The target was the anti-sigma-V factor RsiV from Bacillales, a protein that holds the sigma factor σV inactive. The site addressed by the nanobody (VHH) binder consisted mainly of loops bearing aromatic and acidic side chains, together with parts of a strand and a helix. All structures and binding effects described here were computed, and none was tested by experiment.

Target sequence: MKVSFPLPVQTIRFQAEGVRVYAPAVSGLTDSNVQNKINQTIEMQTKTLMNEQGYPKQASNLEMTGSYEIKTNQRAVLSLCLRNYAYIQGHAHGLTIIRSLTANTATGRFYLLHELFKPGSEYVTKISELIRIQIKERELPLLEPFAGIWPDQEFYISDKALVIYFQAYEITPYYVGLPMFPIPVYTLHNLIEEKSPLGAMLAE

Starting nanobody sequence: DVQLVESGGGLVQPGGSLRLSCAASESKYIRYLMAWYRQGPGEQRELVAVIFSGDITDYADSVKGRFTISRDNAKNMVYLLMSNLRPEDTAVYYCNRLFRGPWGQGTQVTVSS

A model of the two together, with the target as the first chain:
Amino acid sequence: MKVSFPLPVQTIRFQAEGVRVYAPAVSGLTDSNVQNKINQTIEMQTKTLMNEQGYPKQASNLEMTGSYEIKTNQRAVLSLCLRNYAYIQGHAHGLTIIRSLTANTATGRFYLLHELFKPGSEYVTKISELIRIQIKERELPLLEPFAGIWPDQEFYISDKALVIYFQAYEITPYYVGLPMFPIPVYTLHNLIEEKSPLGAMLAE
Amino acid sequence: DVQLVESGGGLVQPGGSLRLSCAASESKYIRYLMAWYRQGPGEQRELVAVIFSGDITDYADSVKGRFTISRDNAKNMVYLLMSNLRPEDTAVYYCNRLFRGPWGQGTQVTVSS
Repeated sequence: MKVSFPLPVQTIRFQAEGVRVYAPAVSGLTDSNVQNKINQTIEMQTKTLMNEQGYPKQASNLEMTGSYEIKTNQRAVLSLCLRNYAYIQGHAHGLTIIRSLTANTATGRFYLLHELFKPGSEYVTKISELIRIQIKERELPLLEPFAGIWPDQEFYISDKALVIYFQAYEITPYYVGLPMFPIPVYTLHNLIEEKSPLGAMLAE
Repeated sequence: DVQLVESGGGLVQPGGSLRLSCAASESKYIRYLMAWYRQGPGEQRELVAVIFSGDITDYADSVKGRFTISRDNAKNMVYLLMSNLRPEDTAVYYCNRLFRGPWGQGTQVTVSS
């Protein structure tokens, strides 16, 4: 029996006074162990992010709103972003953090950026240069000169693009938000590990 | 791989001070944003202080006014100056990129009379 894509997605709600956080859960996989692994990983990452932004330790003066976006749900690739906003009373403003997750839904394996590329490939250098071009073309204000990406820089996959992003204040002023740099997968094709989720996007 | 090495912990009396240090193996790892976290016995790791590009800082309410995060890019170092320490500050302290691994071994801070 063939799995049908996109997988159905249900919304799970974590709620307390001042706290409303939504996270996804998938269904429609034939292997229930893989489905549970995916959903448990998403839940754990959601709760970890909430904890790191003050819930429940700061609950008495905390406002927290969390949401998610499904970026890819095709070709046995699930890529998603968890967006969590927290404001602690008395601060000048809140802080939004994005944590992204990318999995092969046939295996339940989650991937770091380096695992999308062939061992020994110079993907850090290539991606950093493509981002520098975009920074110049978009005239993005930088807090400091761009020094390149981390080997496991935060990313998500959206259709035929690898999207590299940075947190608020990481490379740009707060008003810019979280800058995102879409890179067409075909520009990276020689570097991509074909069996990875990014390799799945190379097909026509 | 990135290595972040924490040091400077120890045993201190309530009201005392310590300065924690975080050494990075490469300078690019501390240029953007860096944070200090702590993990008490049986607790999950929590964010304590963050320093952003341009040396903008923010703190958990429990440490605001007592802790100061700073950075020395020339020495590839991030610091956490802790003053007026309390027993509840007892924890293993870690430096890291905001919400991302890898984690170092941490440095133990124990505040006890």

Residues were numbered sequentially along each chain, without an antibody scheme. Each mutant was compared with the template, the best design up to that point.

In the F52T/F99Y mutant, the predicted interaction with the target was weakened. Binder Phe52 in CDR2 had rested against target Tyr169, and Phe99 in CDR3 against target Glu52, Gln53 and Ile97. One swap removed a ring and the other added a hydroxyl, but the mutant could not be placed reliably and their effects were not separable.

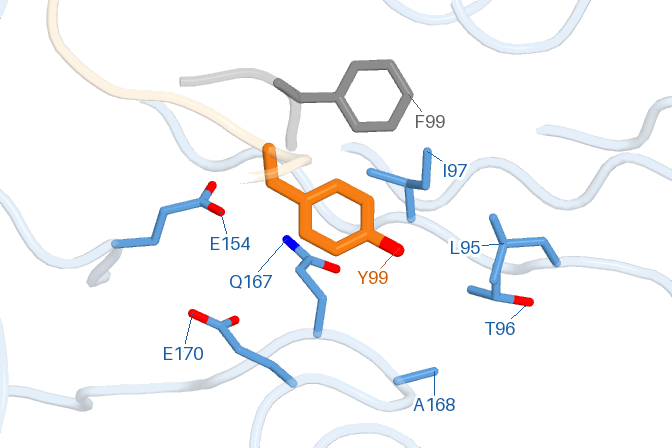
F99Y is shown near target Ile97, Glu154 and Gln167, with the old side chain gray, the new one orange and target residues blue. In every panel, a dashed line is a polar contact in that particular model; a bond that most other predictions lack is treated as absent in the text.

The I56Y/R100N mutant, built from the same template, was predicted to bind neither more strongly nor more weakly. In CDR2, Ile56 had packed against target Tyr169, whereas tyrosine found no consistent partner. In CDR3, Arg100 had hydrogen-bonded to the target Asp152 backbone, whereas asparagine only grazed the surface. A new bond from binder Lys28 to the target Ala147 backbone may have offset these losses. The template was retained.

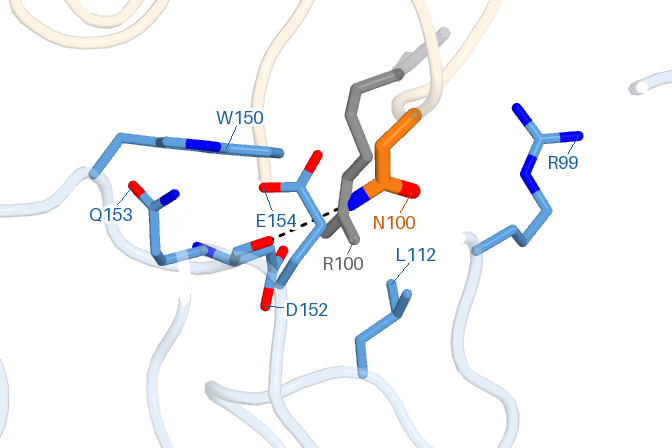
R100N is shown with target Arg99, Trp150, Asp152 and Glu154.

For L33E versus the template, predicted binding greatly favored the template. Leu33 in CDR1 had packed against target Gln167 and Glu170. No dependable pose emerged, but glutamate probably replaced that nonpolar packing with repulsion from Glu170.

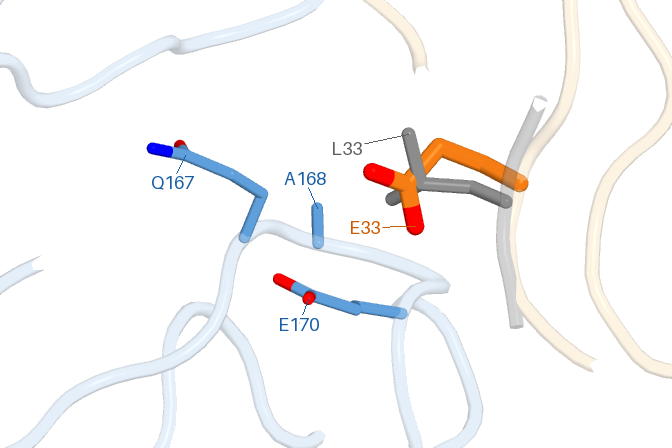
L33E is shown with target Gln167, Ala168 and Glu170.

In the L33E/S53P mutant, the modeled interaction was greatly weakened, and its geometry was uncertain. Ser53 in CDR2 had touched target Leu143 and hydrogen-bonded to the Glu170 backbone. Proline cannot donate such a bond, although L33E alone had already produced a large loss.

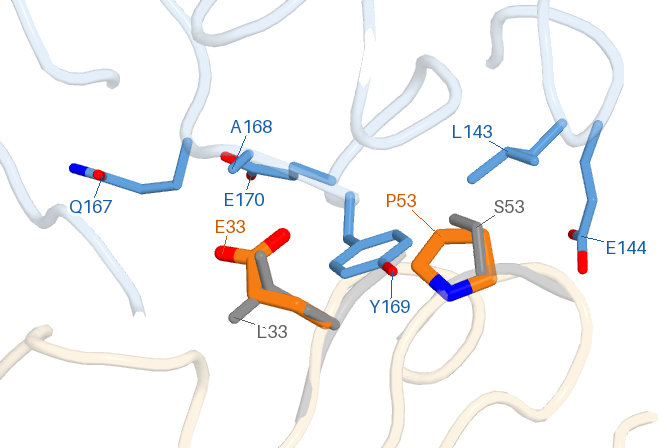
L33E/S53P is overlaid on the template's pose, near target Leu143, Gln167 and Glu170.

Derived from the template, the R31S/I56S mutant was the weaker predicted binder. Arg31 in CDR1 had only brushed target Glu144 and Ala147, while binder Ile56 had lain against target Tyr169. The serines may have sacrificed both charge attraction and hydrophobic contact, though no reliable structure supported either explanation.

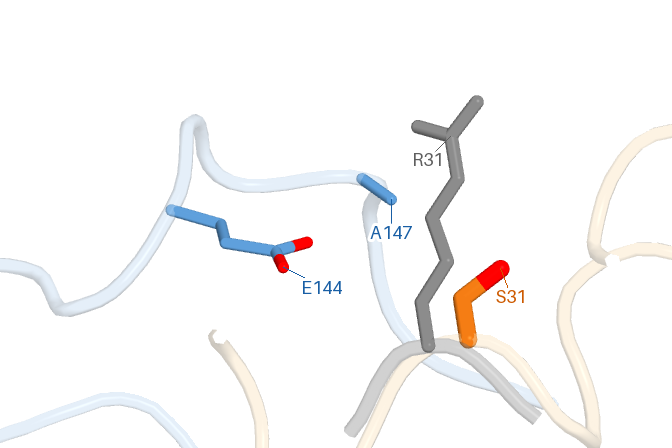
R31S is shown with target Glu144 and Ala147.

Between G54Y/R100E and the template, the template held a large predicted advantage. The backbone of Gly54 in CDR2 had hydrogen-bonded to target Glu144, and binder Arg100 had contacted target Asp152 and Glu154. The mutant's placement was unresolved; tyrosine may have strained the loop, and glutamate may have been repelled by the acidic neighbors.

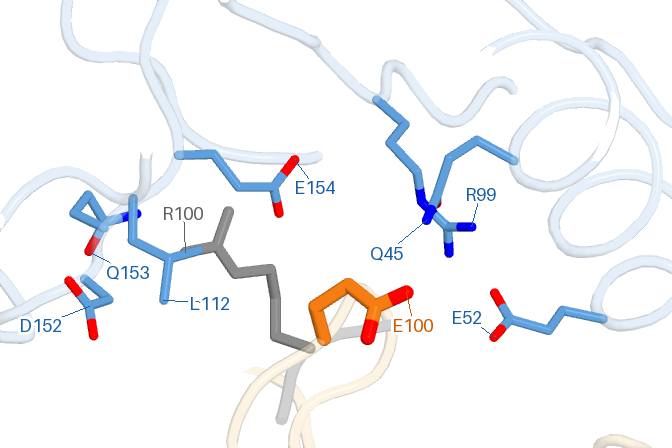
R100E is shown with target Arg99, Asp152 and Glu154.

In the Y32P/F52L mutant, the computed interaction was weakened, with no well-defined pose. Tyr32 in CDR1 had hydrogen-bonded to the backbone of target Ala147 and Gly148 and packed against Glu170 and Ile171. Proline probably could not reproduce these contacts, and leucine at binder position 52 offered no ring to target Tyr169.

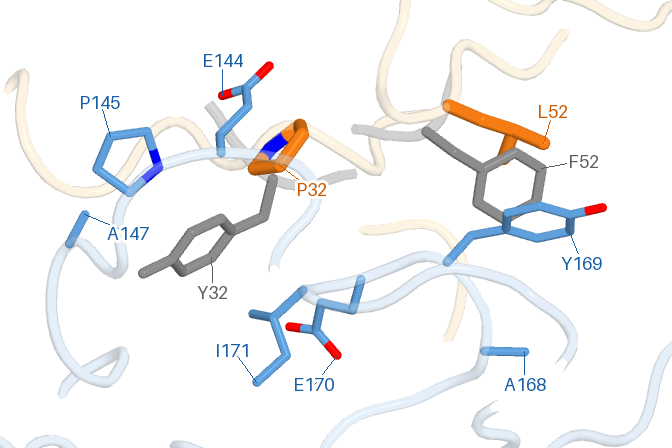
Y32P/F52L is shown with target Ala147, Tyr169, Glu170 and Ile171.

The F52Y mutant was built from the template and was the stronger predicted binder. Tyrosine kept the packing against target Tyr169. Elsewhere, binder Tyr29 gained contact with target Pro151, and binder Arg100 lost its bond to target Asp152. The added hydroxyl had no evident partner, so the contacts did not clearly explain the gain. This mutant became the template.

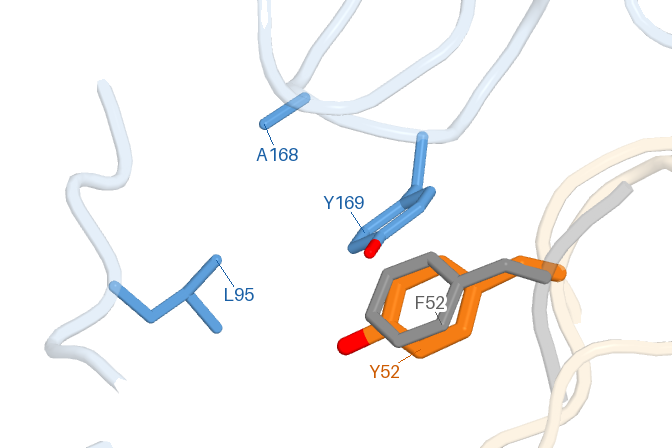
F52Y is shown with target Leu95, Ala168 and Tyr169.

For L33T/Y52L versus the new template, predicted binding strongly favored the template. Binder Leu33 and Tyr52 had packed against target Glu170 and Tyr169, respectively. A shorter, polar threonine and a nonaromatic leucine plausibly fitted these surfaces less well, although their contacts could not be established.

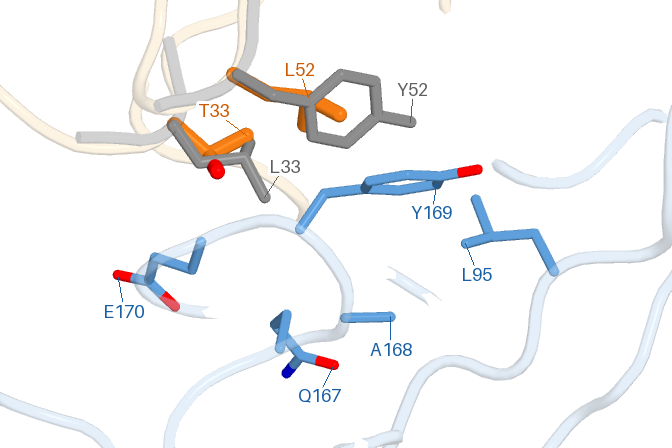
L33T/Y52L is shown with target Gln167, Tyr169 and Glu170.

In the L98D/R100L mutant, the predicted interaction was sharply weakened, and no trustworthy pose was obtained. In CDR3, Leu98 had rested on target Ile97, and Arg100 had bonded to the backbone of target Ser100. Placing a carboxylate beside a hydrophobic residue and removing arginine's hydrogen-bond donors could each have contributed.

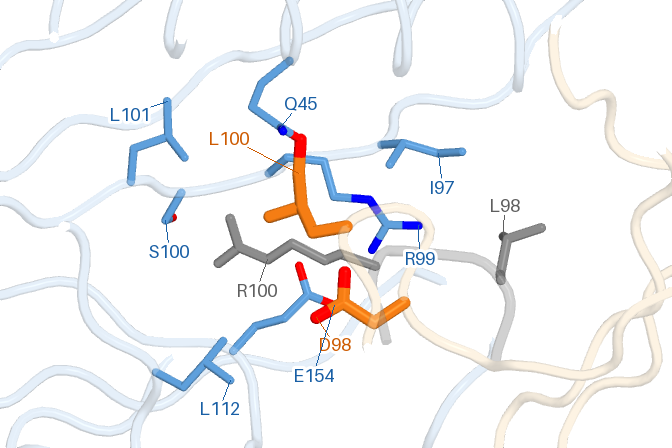
L98D/R100L is shown with target Ile97, Arg99 and Ser100.

Made from the template, the K28L/S53G mutant was predicted to be the stronger binder. Lys28 in CDR1 had scarcely reached target Ala147, whereas leucine packed against Ala147, Gly148 and Trp150, a largely nonpolar patch that probably suited it. Binder Gly53 gave up serine's contacts with target Leu143 and Glu170 but kept the backbone-to-backbone bond with Tyr169. Binder Tyr32 shifted some contacts from target Ala147 and Gly148 to Glu144 and Glu170. Neither swap was tested alone, and both entered the template.

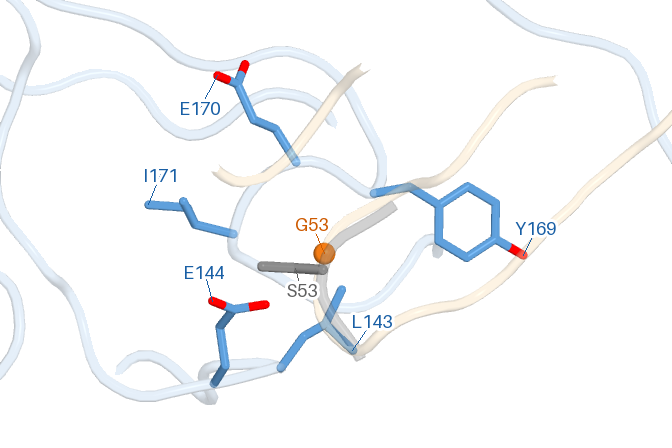
S53G is shown with target Leu143, Tyr169 and Glu170.

The comparison of L33R/Y52I with the template gave the template a wide predicted lead. Binder Arg33 kept leucine's packing partners and added salt bridges to target Glu154 and Glu170. Binder Ile52 still touched target Tyr169, but binder Ile56 lost its packing against target Leu143 and Tyr169. Looser CDR2 packing or the cost of burying arginine may have outweighed the new charge pairs.

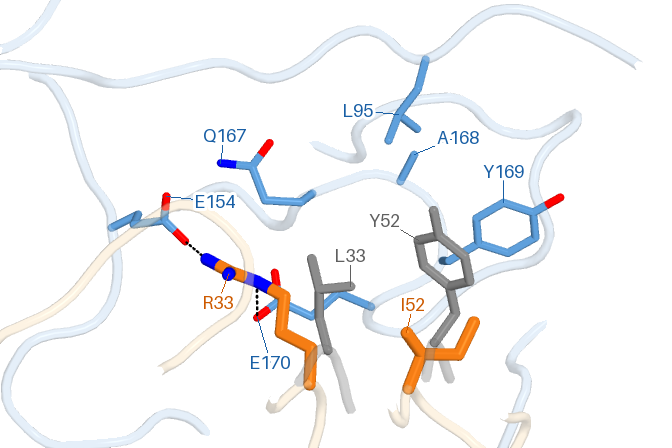
L33R/Y52I is shown with target Glu154, Tyr169 and Glu170.

In the L33I/G53T mutant, the modeled interaction was weakened. Binder Ile33 reached target Glu170 but no longer Gln167. Binder Thr53 touched target Leu143 and Glu144 and bonded to the Glu170 backbone, but glycine's backbone bond to Tyr169 disappeared. These β-branched side chains may have fitted poorly in a closely packed region.

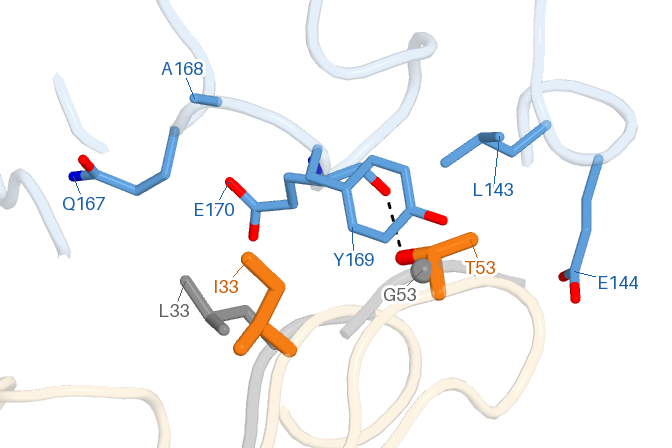
L33I/G53T is shown with target Leu143, Gln167, Tyr169 and Glu170.

The F99E mutant, built from the template, was neither stronger nor weaker in predicted binding. Binder Phe99 had packed against target Glu52, Gln53 and Ile97 and bonded through its backbone to target Arg99. Glutamate lost these contacts and sat near the like charge of target Glu52. The contacts did not explain the tie, which suggested that the ring was dispensable. The swap was not kept.

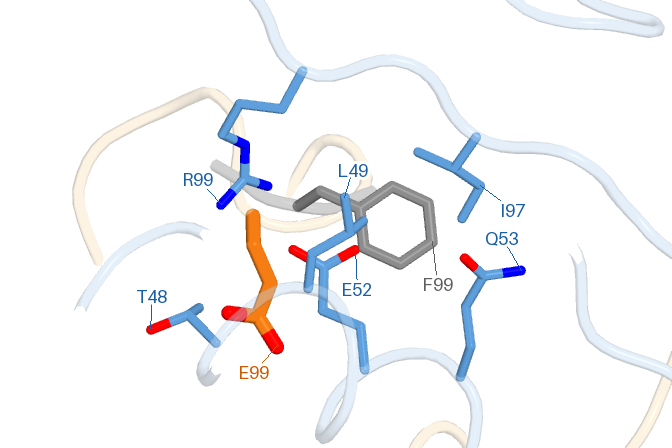
F99E is shown with target Glu52, Gln53, Ile97 and Arg99.

For F99N/G101S versus the template, predicted binding greatly favored the mutant. Binder Asn99 retained phenylalanine's contact with target Glu52 and hydrogen-bonded to Asn51 and the Thr48 backbone, suggesting that a neutral amide suited this polar helix. Elsewhere, binder Tyr37 bonded to target Glu52, binder Arg97 formed a salt bridge with target Glu154, and the binder Leu98 backbone bonded to target Arg99. CDR3 position 101 made no persistent contact as either glycine or serine, but an indirect contribution could not be excluded. Both swaps entered the template.

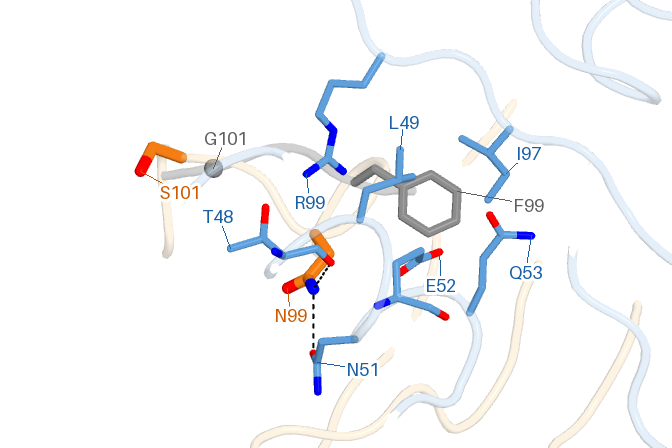
F99N/G101S is shown with target Thr48, Asn51 and Glu52.

In the G53D/R100K mutant, the computed interaction was greatly weakened, leaving the binding geometry undetermined. Binder Gly53 had bonded to the target Tyr169 backbone, and aspartate probably brought bulk and negative charge close to target Glu144 and Glu170. Binder Arg100 had lain against target Arg99, a pairing of like charges that lysine would not remove.

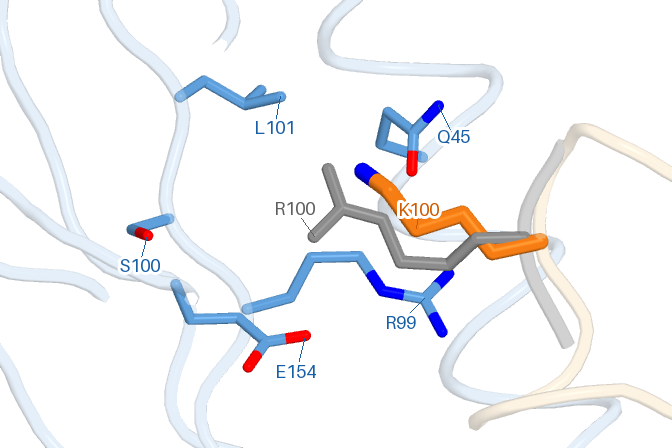
R100K is overlaid on the template's pose, near target Arg99, Ser100 and Glu154.

Derived from the template, the L33E/Y52L mutant was by far the weaker predicted binder and could not be positioned with confidence. It repeated the acidic swap beside target Gln167 and Glu170 and removed the ring facing target Tyr169. Given the earlier result for L33E alone, the share due to Y52L was unclear.

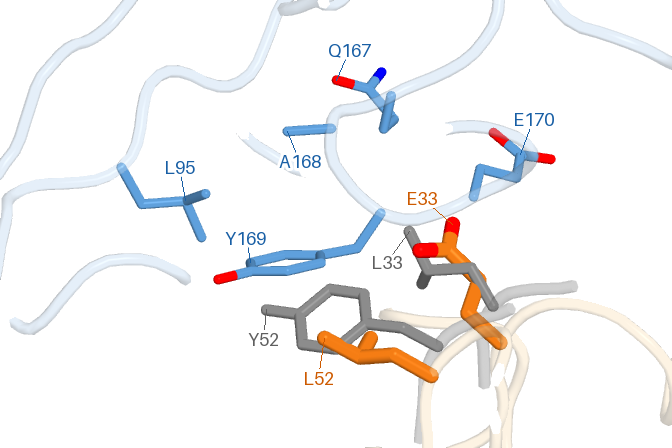
L33E/Y52L is shown with target Gln167, Tyr169 and Glu170.

Between L33W/G54I and the template, the predicted advantage lay heavily with the template. Tryptophan may have been too large for the space binder Leu33 filled against target Gln167 and Glu170. Isoleucine may have distorted the backbone through which binder Gly54 bonded to target Glu144. The modeled complex was too uncertain to confirm either idea.

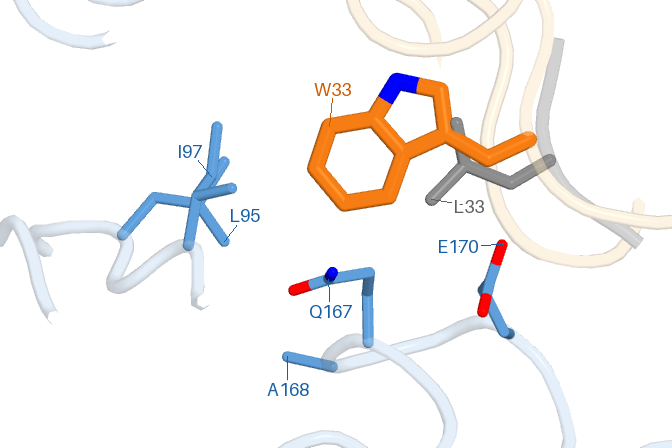
L33W is shown with target Leu95, Ile97, Gln167 and Glu170.

The best design overall carried K28L/F52Y/S53G/F99N/G101S. It was predicted to bind far better than the starting nanobody, and its interface was modeled with confidence.

Final sequence: DVQLVESGGGLVQPGGSLRLSCAASESLYIRYLMAWYRQGPGEQRELVAVIYGGDITDYADSVKGRFTISRDNAKNMVYLLMSNLRPEDTAVYYCNRLNRSPWGQGTQVTVSS

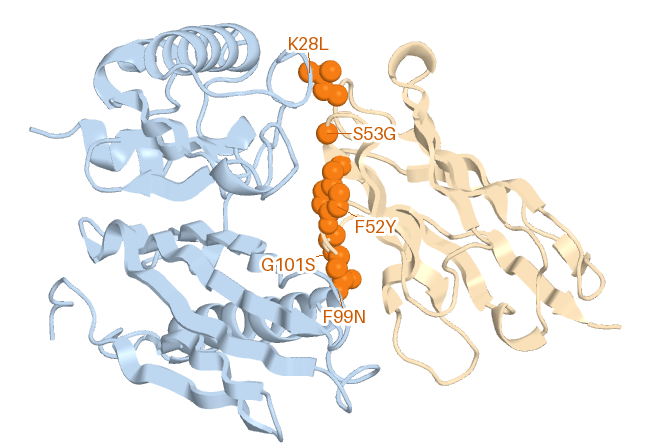
The final complex is shown with the target pale blue, the binder pale orange and the side chains that differ from the start as orange spheres.

Taken together, the predictions favored close nonpolar and aromatic packing on the target's loops: binder Leu28 and Tyr29 against target Trp150, binder Tyr32 and Leu33 around target Glu170, and binder Tyr52 and Ile56 against target Tyr169. Tyrosine outperformed phenylalanine at binder position 52, the only gain traced to a single swap. Glycines at binder positions 53 and 54 supplied backbone hydrogen bonds without bulk. In CDR3, the favored combination was Ser101 with a small, neutral Asn99 facing the target helix, while binder Arg97 paired with target Glu154 and Glu170.

The predictions most clearly disfavored glutamate at binder position 33. On the less direct evidence of paired swaps, they also argued against other replacements of binder Leu33, loss of the ring at 32 or 52, larger side chains at 53 or 54, and acidic residues at 98 or 100.